# Reading a nanobody interface on a MazG-like domain

The target, a putative MazG NTP pyrophosphohydrolase catalytic core domain from Massilimicrobiota sp. An134: MKARKKDMESKPIYEYIGQPALLEQLGEEACELGQASLKMARYIRSENPTPKTAFDVTKDLVEEVSDVLVCIEELKAAGFINDKTINAMKEIKRTRWYERLGGNENV

The starting binder, a nanobody: QVQLQESGGGLVQAGGSLRLSCAASGSILVSLMTGWYRQAPGKQRELLASIFQGGFTTYADSVKDRFTISRDNAKNTVYLQINSLKPEDTAVYYCNSVALTASREFGEYWGQGTQVTVSS

Structure prediction before any mutation:
Amino acid sequence: MKARKKDMESKPIYEYIGQPALLEQLGEEACELGQASLKMARYIRSENPTPKTAFDVTKDLVEEVSDVLVCIEELKAAGFINDKTINAMKEIKRTRWYERLGGNENV
Amino acid sequence: QVQLQESGGGLVQAGGSLRLSCAASGSILVSLMTGWYRQAPGKQRELLASIFQGGFTTYADSVKDRFTISRDNAKNTVYLQINSLKPEDTAVYYCNSVALTASREFGEYWGQGTQVTVSS
Repeated sequence: MKARKKDMESKPIYEYIGQPALLEQLGEEACELGQASLKMARYIRSENPTPKTAFDVTKDLVEEVSDVLVCIEELKAAGFINDKTINAMKEIKRTRWYERLGGNENV
Repeated sequence: QVQLQESGGGLVQAGGSLRLSCAASGSILVSLMTGWYRQAPGKQRELLASIFQGGFTTYADSVKDRFTISRDNAKNTVYLQINSLKPEDTAVYYCNSVALTASREFGEYWGQGTQVTVSS
């Protein structure tokens, strides 16, 4: 199970942990990203504006976004998703979001 | 080693303005967020404004109409323009930066502070 650092970097992570564990890891990281996102929202609203809080919210957001993106890259490497499908769906989702906003700014 | 140096403080009459500077030096890979704070004697340190890597800014309600935070990436410097100064703005002003260092570690850095004194 334990490989030297150089050897481990030559194989995708999903080959070491398996696809079910990769999906579980993504689920865990998504929950952490949710917490980080909500804490940043509170920071922006000036609800917890201390130096330690500013450091924590910034660091956590960068780390958790990065963790989720790595998991997503591994899902692509494992063949669960691909860029063509995801990019098409992203365009659909972005369009629907604008439609919910009224397709434009206010009245 | 990352270092922050504030400047631009001083004595100013009520109603006046100052521009504070926070210059960063050292081995920073990327500056993620810079904040300006102040602390008056006997009071807790207060966050006034923040600027994020992408340019998004935030302000405390108490100062949002009078203070403006900005950044000059070429000079590696963050500014705080403080206008319509009042005696109650008298404090030591500090900058704080959250950064990713060249060694790819998160760090939090503080300057030594610059005194702003507003006379009536």

The site comprises the target's helical residues M40, Y43, I44, P51, A54, F55, T58, K59, V62 and E63, plus loop residues N48 and P49. Numbering is sequential along each chain, not by antibody convention. All structures and mutation effects here are computed, not measured. Each variant is built on the incumbent, the best design so far, and compared with it.

## 1. S50T

Problem: The binder's S50, in CDR2, hydrogen-bonds to target Y43. Is S50T good or bad for predicted binding?

Solution: Neither, so serine stays. Threonine packs against Y43 instead, suggesting that this hydrogen bond is replaceable.

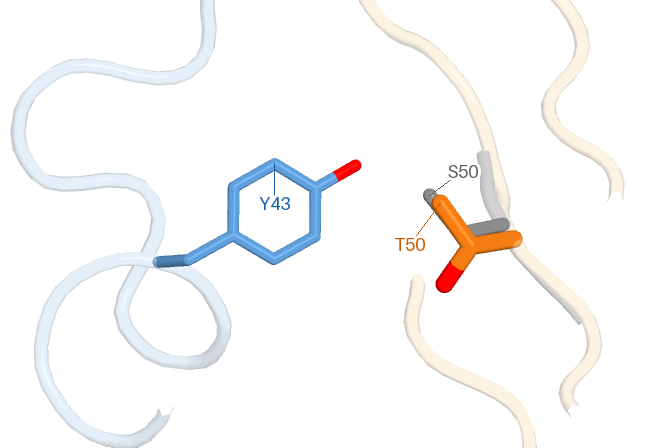
S50T beside target Y43, with the old side chain gray, the new one orange and target residues blue. Dashes in these pictures mark polar contacts in a single prediction; some don't hold up in repeat predictions, and the text doesn't count them.

## 2. F52Y/E108K

Problem: The binder's F52 (CDR2) rests on target M40 and Y43, and its E108 (CDR3) on target F55. Which is predicted to bind more tightly, F52Y/E108K or the incumbent?

Solution: The incumbent, by far. The variant has no reliable modelled pose. Either the added hydroxyl or the reversed charge could be responsible.

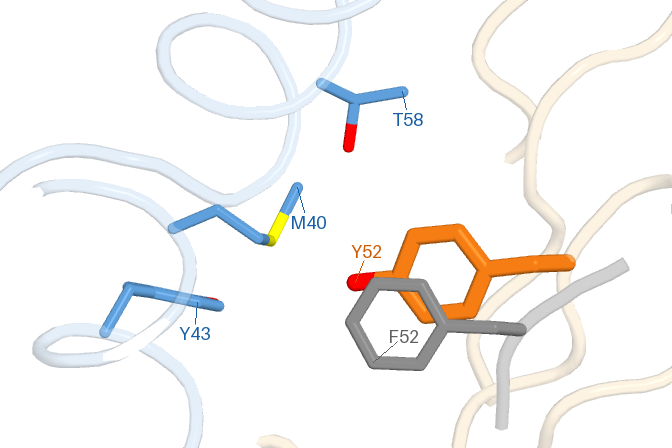
F52Y with target M40, Y43 and T58.

## 3. V30A/M33L

Problem: In CDR1, V30 makes no lasting target contact, while M33 touches target A54. True or false: V30A/M33L would outperform the incumbent in predicted binding.

Solution: True, and both mutations carry forward. A30 stays off the target, while L33 reaches target Y43 as well as A54. Leucine's branched tip plausibly fits better, though neither mutation is tested alone.

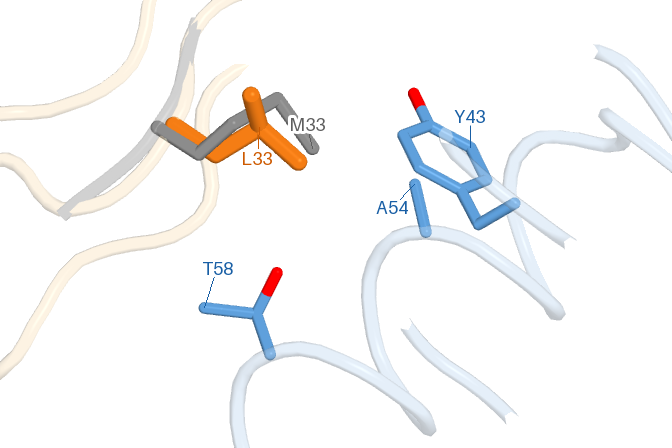
M33L with target Y43, A54 and T58.

## 4. L33F/S50L

Problem: The binder's L33 and S50 both meet target Y43, and L33 also touches A54. With L33F/S50L, would predicted binding be poorer?

Solution: Yes, much poorer, and no dependable pose emerges. Enlarging both side chains may crowd Y43, but the blame cannot be divided.

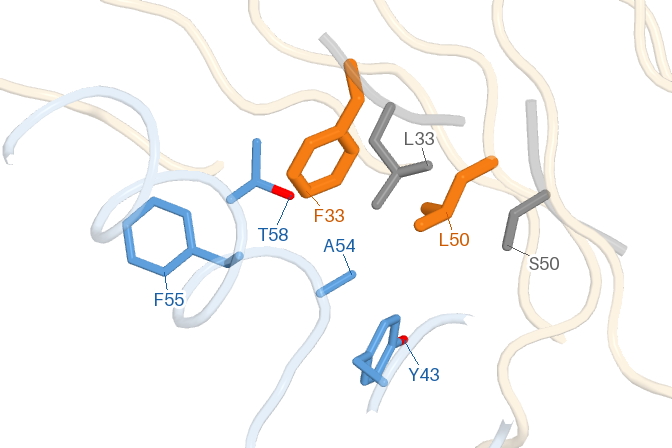
L33F/S50L with target Y43, A54, F55 and T58.

## 5. L33M/F52Y

Problem: The binder's L33 lies against target Y43 and A54, and its F52 against M40 and Y43. Is L33M/F52Y good or bad for predicted binding?

Solution: Very bad, with no trustworthy pose. The starting design accommodates M33, so suspicion falls on F52Y, shared with variant 2. Its hydroxyl may suit this nonpolar patch poorly.

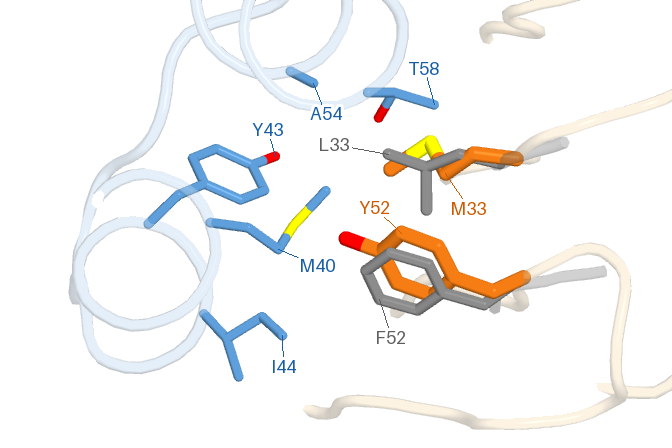
L33M/F52Y with target M40, Y43, I44, A54 and T58.

## 6. L33V

Problem: L33V shortens the side chain touching target Y43 and A54. Which should bind more tightly in the prediction, variant or incumbent?

Solution: The incumbent, by a wide margin; the variant cannot be placed with confidence. Valine probably lacks the reach of leucine or methionine.

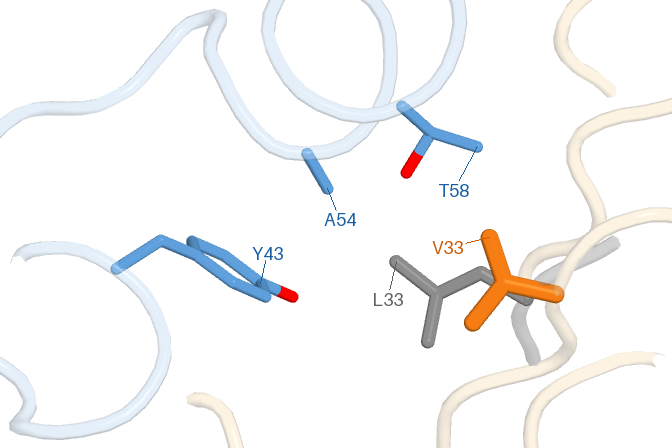
L33V with target Y43, A54 and T58.

## 7. S50D/E108L

Problem: The binder's S50 hydrogen-bonds to target Y43, and its E108 lies on target F55. True or false: S50D/E108L is predicted to outperform the incumbent.

Solution: True, and both mutations are kept. D50 retains the hydrogen bond, and L108 covers target P51 as well as F55, although binder L47 and F52 lose touch with Y43. Leucine likely suits those nonpolar rings better than a carboxylate does, but aspartate may also contribute.

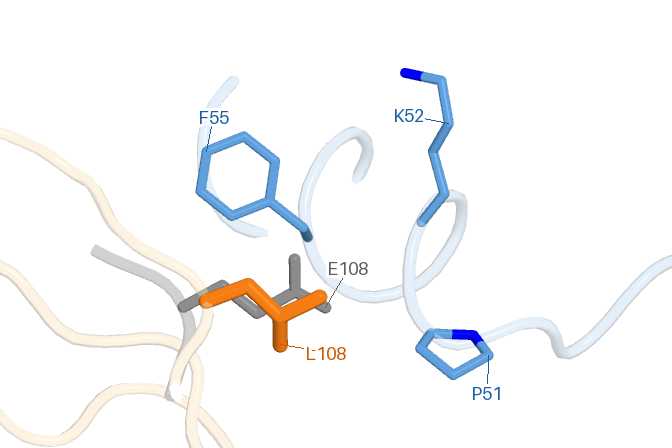
E108L with target P51, K52 and F55.

## 8. L32A/F52D

Problem: The binder's L32 (CDR1) now touches target T58, and its F52 touches target M40. Suppose L32A/F52D were present: would modelled binding suffer?

Solution: Yes, severely, and no convincing pose remains. Both mutations remove hydrophobic surface, and aspartate brings charge toward M40; either could explain the loss.

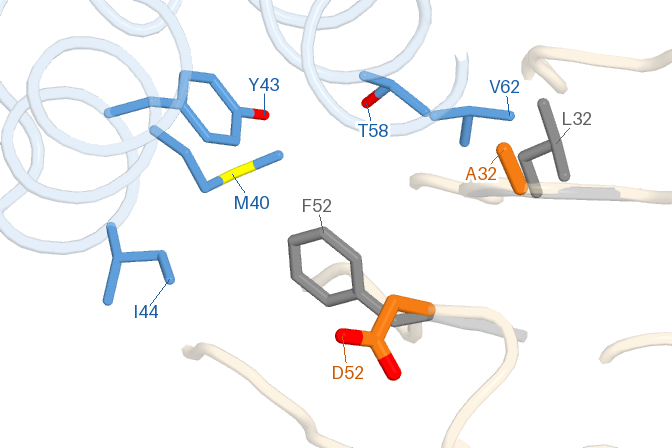
L32A/F52D laid onto the incumbent's pose, with target M40, Y43, I44, T58 and V62.

## 9. F106Y

Problem: In CDR3, F106 spans target F55, K59, V62 and E63. Is F106Y good or bad for predicted binding?

Solution: Neither, so phenylalanine stays. Tyrosine preserves the packing and adds a hydrogen bond to E63, which perhaps only repays the cost of displacing water.

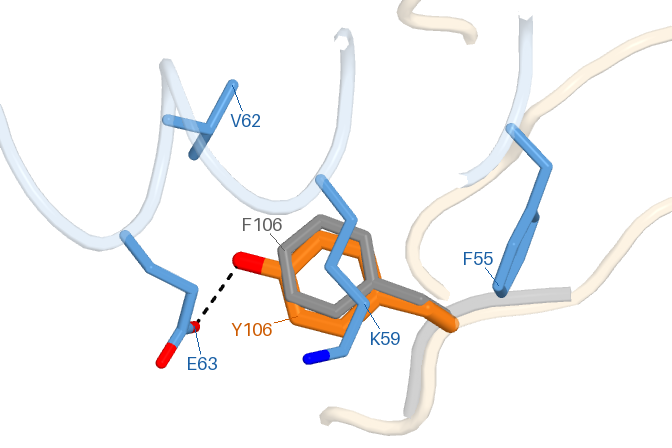
F106Y with target F55, K59, V62 and E63.

## 10. G107P

Problem: The binder's G107, in CDR3, only grazes target F55. Between G107P and the incumbent, which is the tighter predicted binder?

Solution: The incumbent, by a long way. Proline also just grazes F55, so contacts do not explain this. Its ring may forbid a backbone shape that glycine allows.

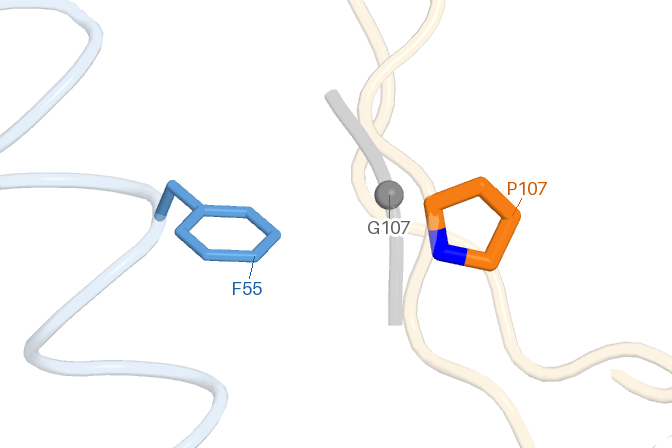
G107P beside target F55.

## 11. D50M/V98H

Problem: The binder's D50 hydrogen-bonds to target Y43, and its V98 (CDR3) sits against target F55 and T58. True or false: D50M/V98H would beat the incumbent in predicted binding.

Solution: False; it falls far behind, without a reliable pose. Methionine may be too long beside Y43, or histidine too large and polar beside F55.

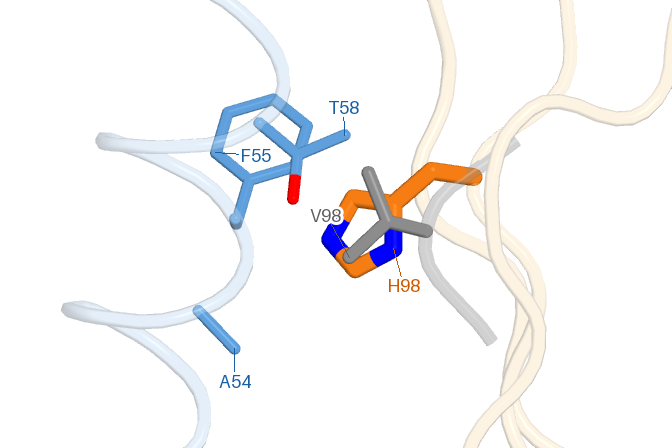
V98H with target A54, F55 and T58.

## 12. V98W/F106W

Problem: The binder's V98 touches target F55 and T58, and its F106 touches F55, K59, V62 and E63. Would V98W/F106W make a poorer predicted binder?

Solution: Yes, far poorer, with no credible pose. The tryptophans may overfill the space around F55, though either alone might do the damage.

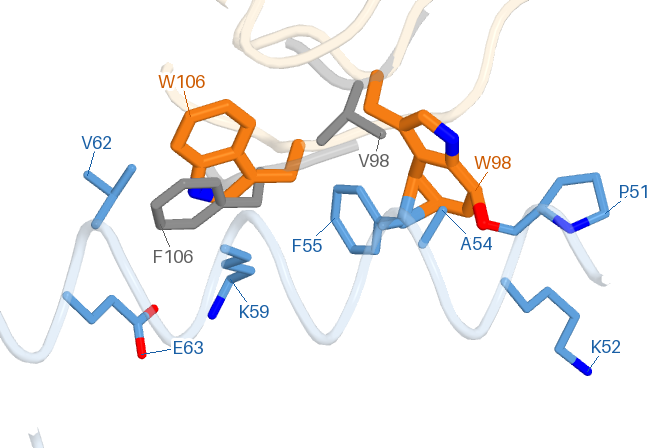
V98W/F106W with target P51, K52, A54, F55, K59, V62 and E63.

## 13. T34S/L108E

Problem: The binder's T34 (CDR1) has no consistent target contact, while its L108 covers target P51 and F55. Is T34S/L108E good or bad for predicted binding?

Solution: Bad. S34 stays off the target, and E108 keeps F55 but loses P51, while binder F52 picks up target I44. Together with variant 7, this suggests a preference for leucine at 108, though T34S may share the blame.

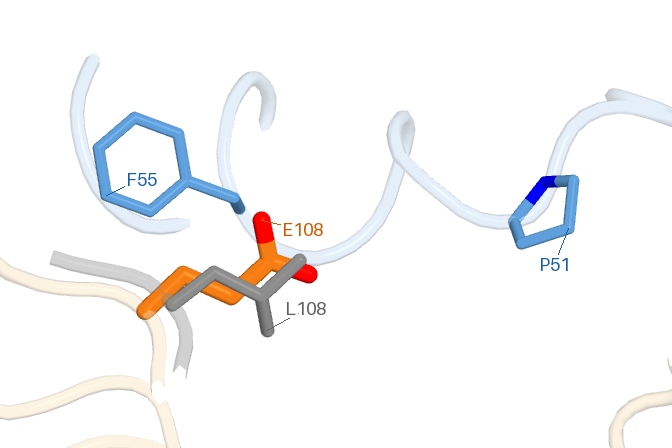
L108E with target P51 and F55.

## 14. T58I

Problem: The binder's own T58, in CDR2, just brushes target I44. Which is expected to bind more tightly, T58I or the incumbent?

Solution: The T58I variant, which becomes the incumbent. I58 packs against I44, probably because a nonpolar group replaces the hydroxyl. Elsewhere, binder R45 and L47 gain backbone hydrogen bonds with target N48, and L33 loses target A54, suggesting a small shift in pose.

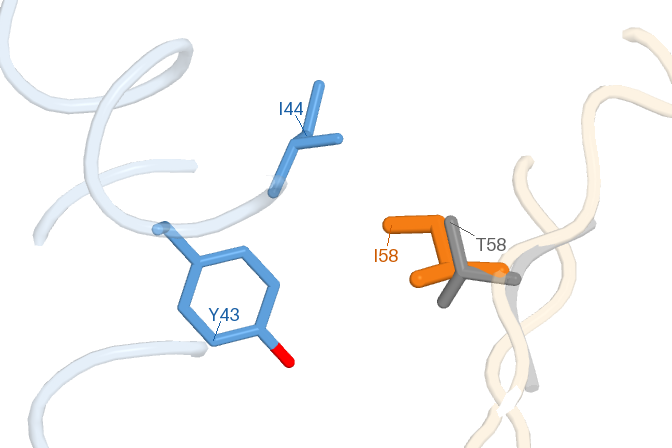
Binder T58I with target Y43 and I44.

## 15. A30S/F106Y

Problem: The binder's A30 has no stable target contact, and its F106 lies across target F55, K59, V62 and E63. True or false: A30S/F106Y would improve predicted binding.

Solution: False; the two roughly tie, and the incumbent stays. S30 finds no lasting partner, and Y106 again adds a hydrogen bond to E63 without evident benefit.

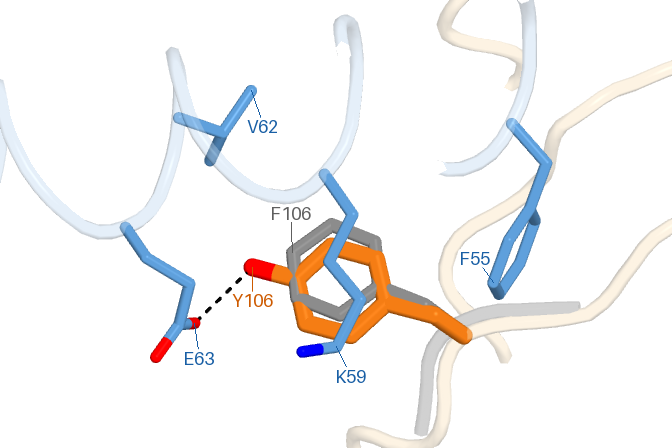
F106Y with target F55, K59, V62 and E63.

## 16. F106Y

Problem: The incumbent's F106 still rests on target F55, K59, V62 and E63. With F106Y alone, now alongside I58, would predicted binding be poorer?

Solution: No, about as good as before, and the mutation is not kept. The packing persists and the E63 hydrogen bond returns. The matching outcome of variant 15 suggests that A30S matters little.

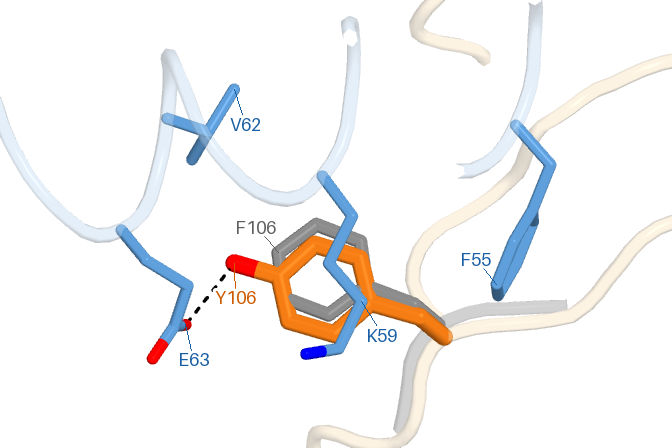
F106Y amid target F55, K59, V62 and E63.

## What this target wants

The best design is variant 14: QVQLQESGGGLVQAGGSLRLSCAASGSILASLLTGWYRQAPGKQRELLADIFQGGFTIYADSVKDRFTISRDNAKNTVYLQINSLKPEDTAVYYCNSVALTASREFGLYWGQGTQVTVSS

It carries V30A/M33L/S50D/T58I/E108L, has a confidently modelled interface, and is predicted to bind far better than the start.

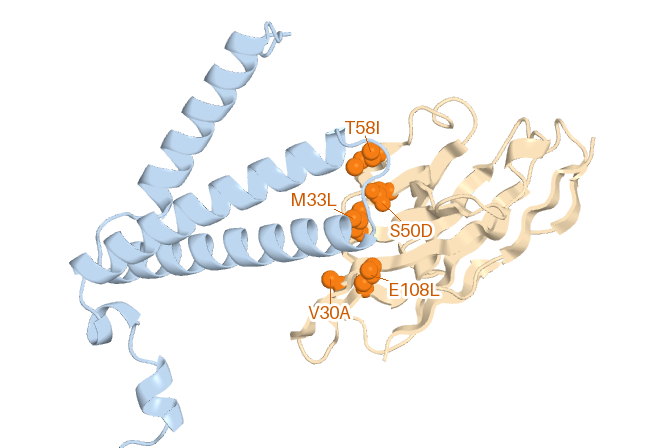
The final complex, with the target pale blue, the binder pale orange and side chains that differ from the start as orange spheres.

The predictions favor closely fitted, mostly nonpolar contacts. In CDR3, that means compact V98, aromatic F106 or Y106, and aliphatic L108 around target F55, with glycine retained at 107. In CDR2, they favor F52 on target M40, F56 and I58 on target I44, and a small polar residue at 50 beside target Y43. In CDR1, they favor leucine at 33, with L32 retained against target T58. Framework residues Y37, R45, L47 and W110, never varied, meet target N48, P49 and P51.

The clearest mutations to avoid are L33V and G107P. Tyrosine or aspartate at 52, bulk at 33, 50 or 98, tryptophan at 106, alanine at 32 and charge at 108 are also suspect, although that evidence comes from paired mutations. An extra hydrogen bond to target E63 brings no predicted gain.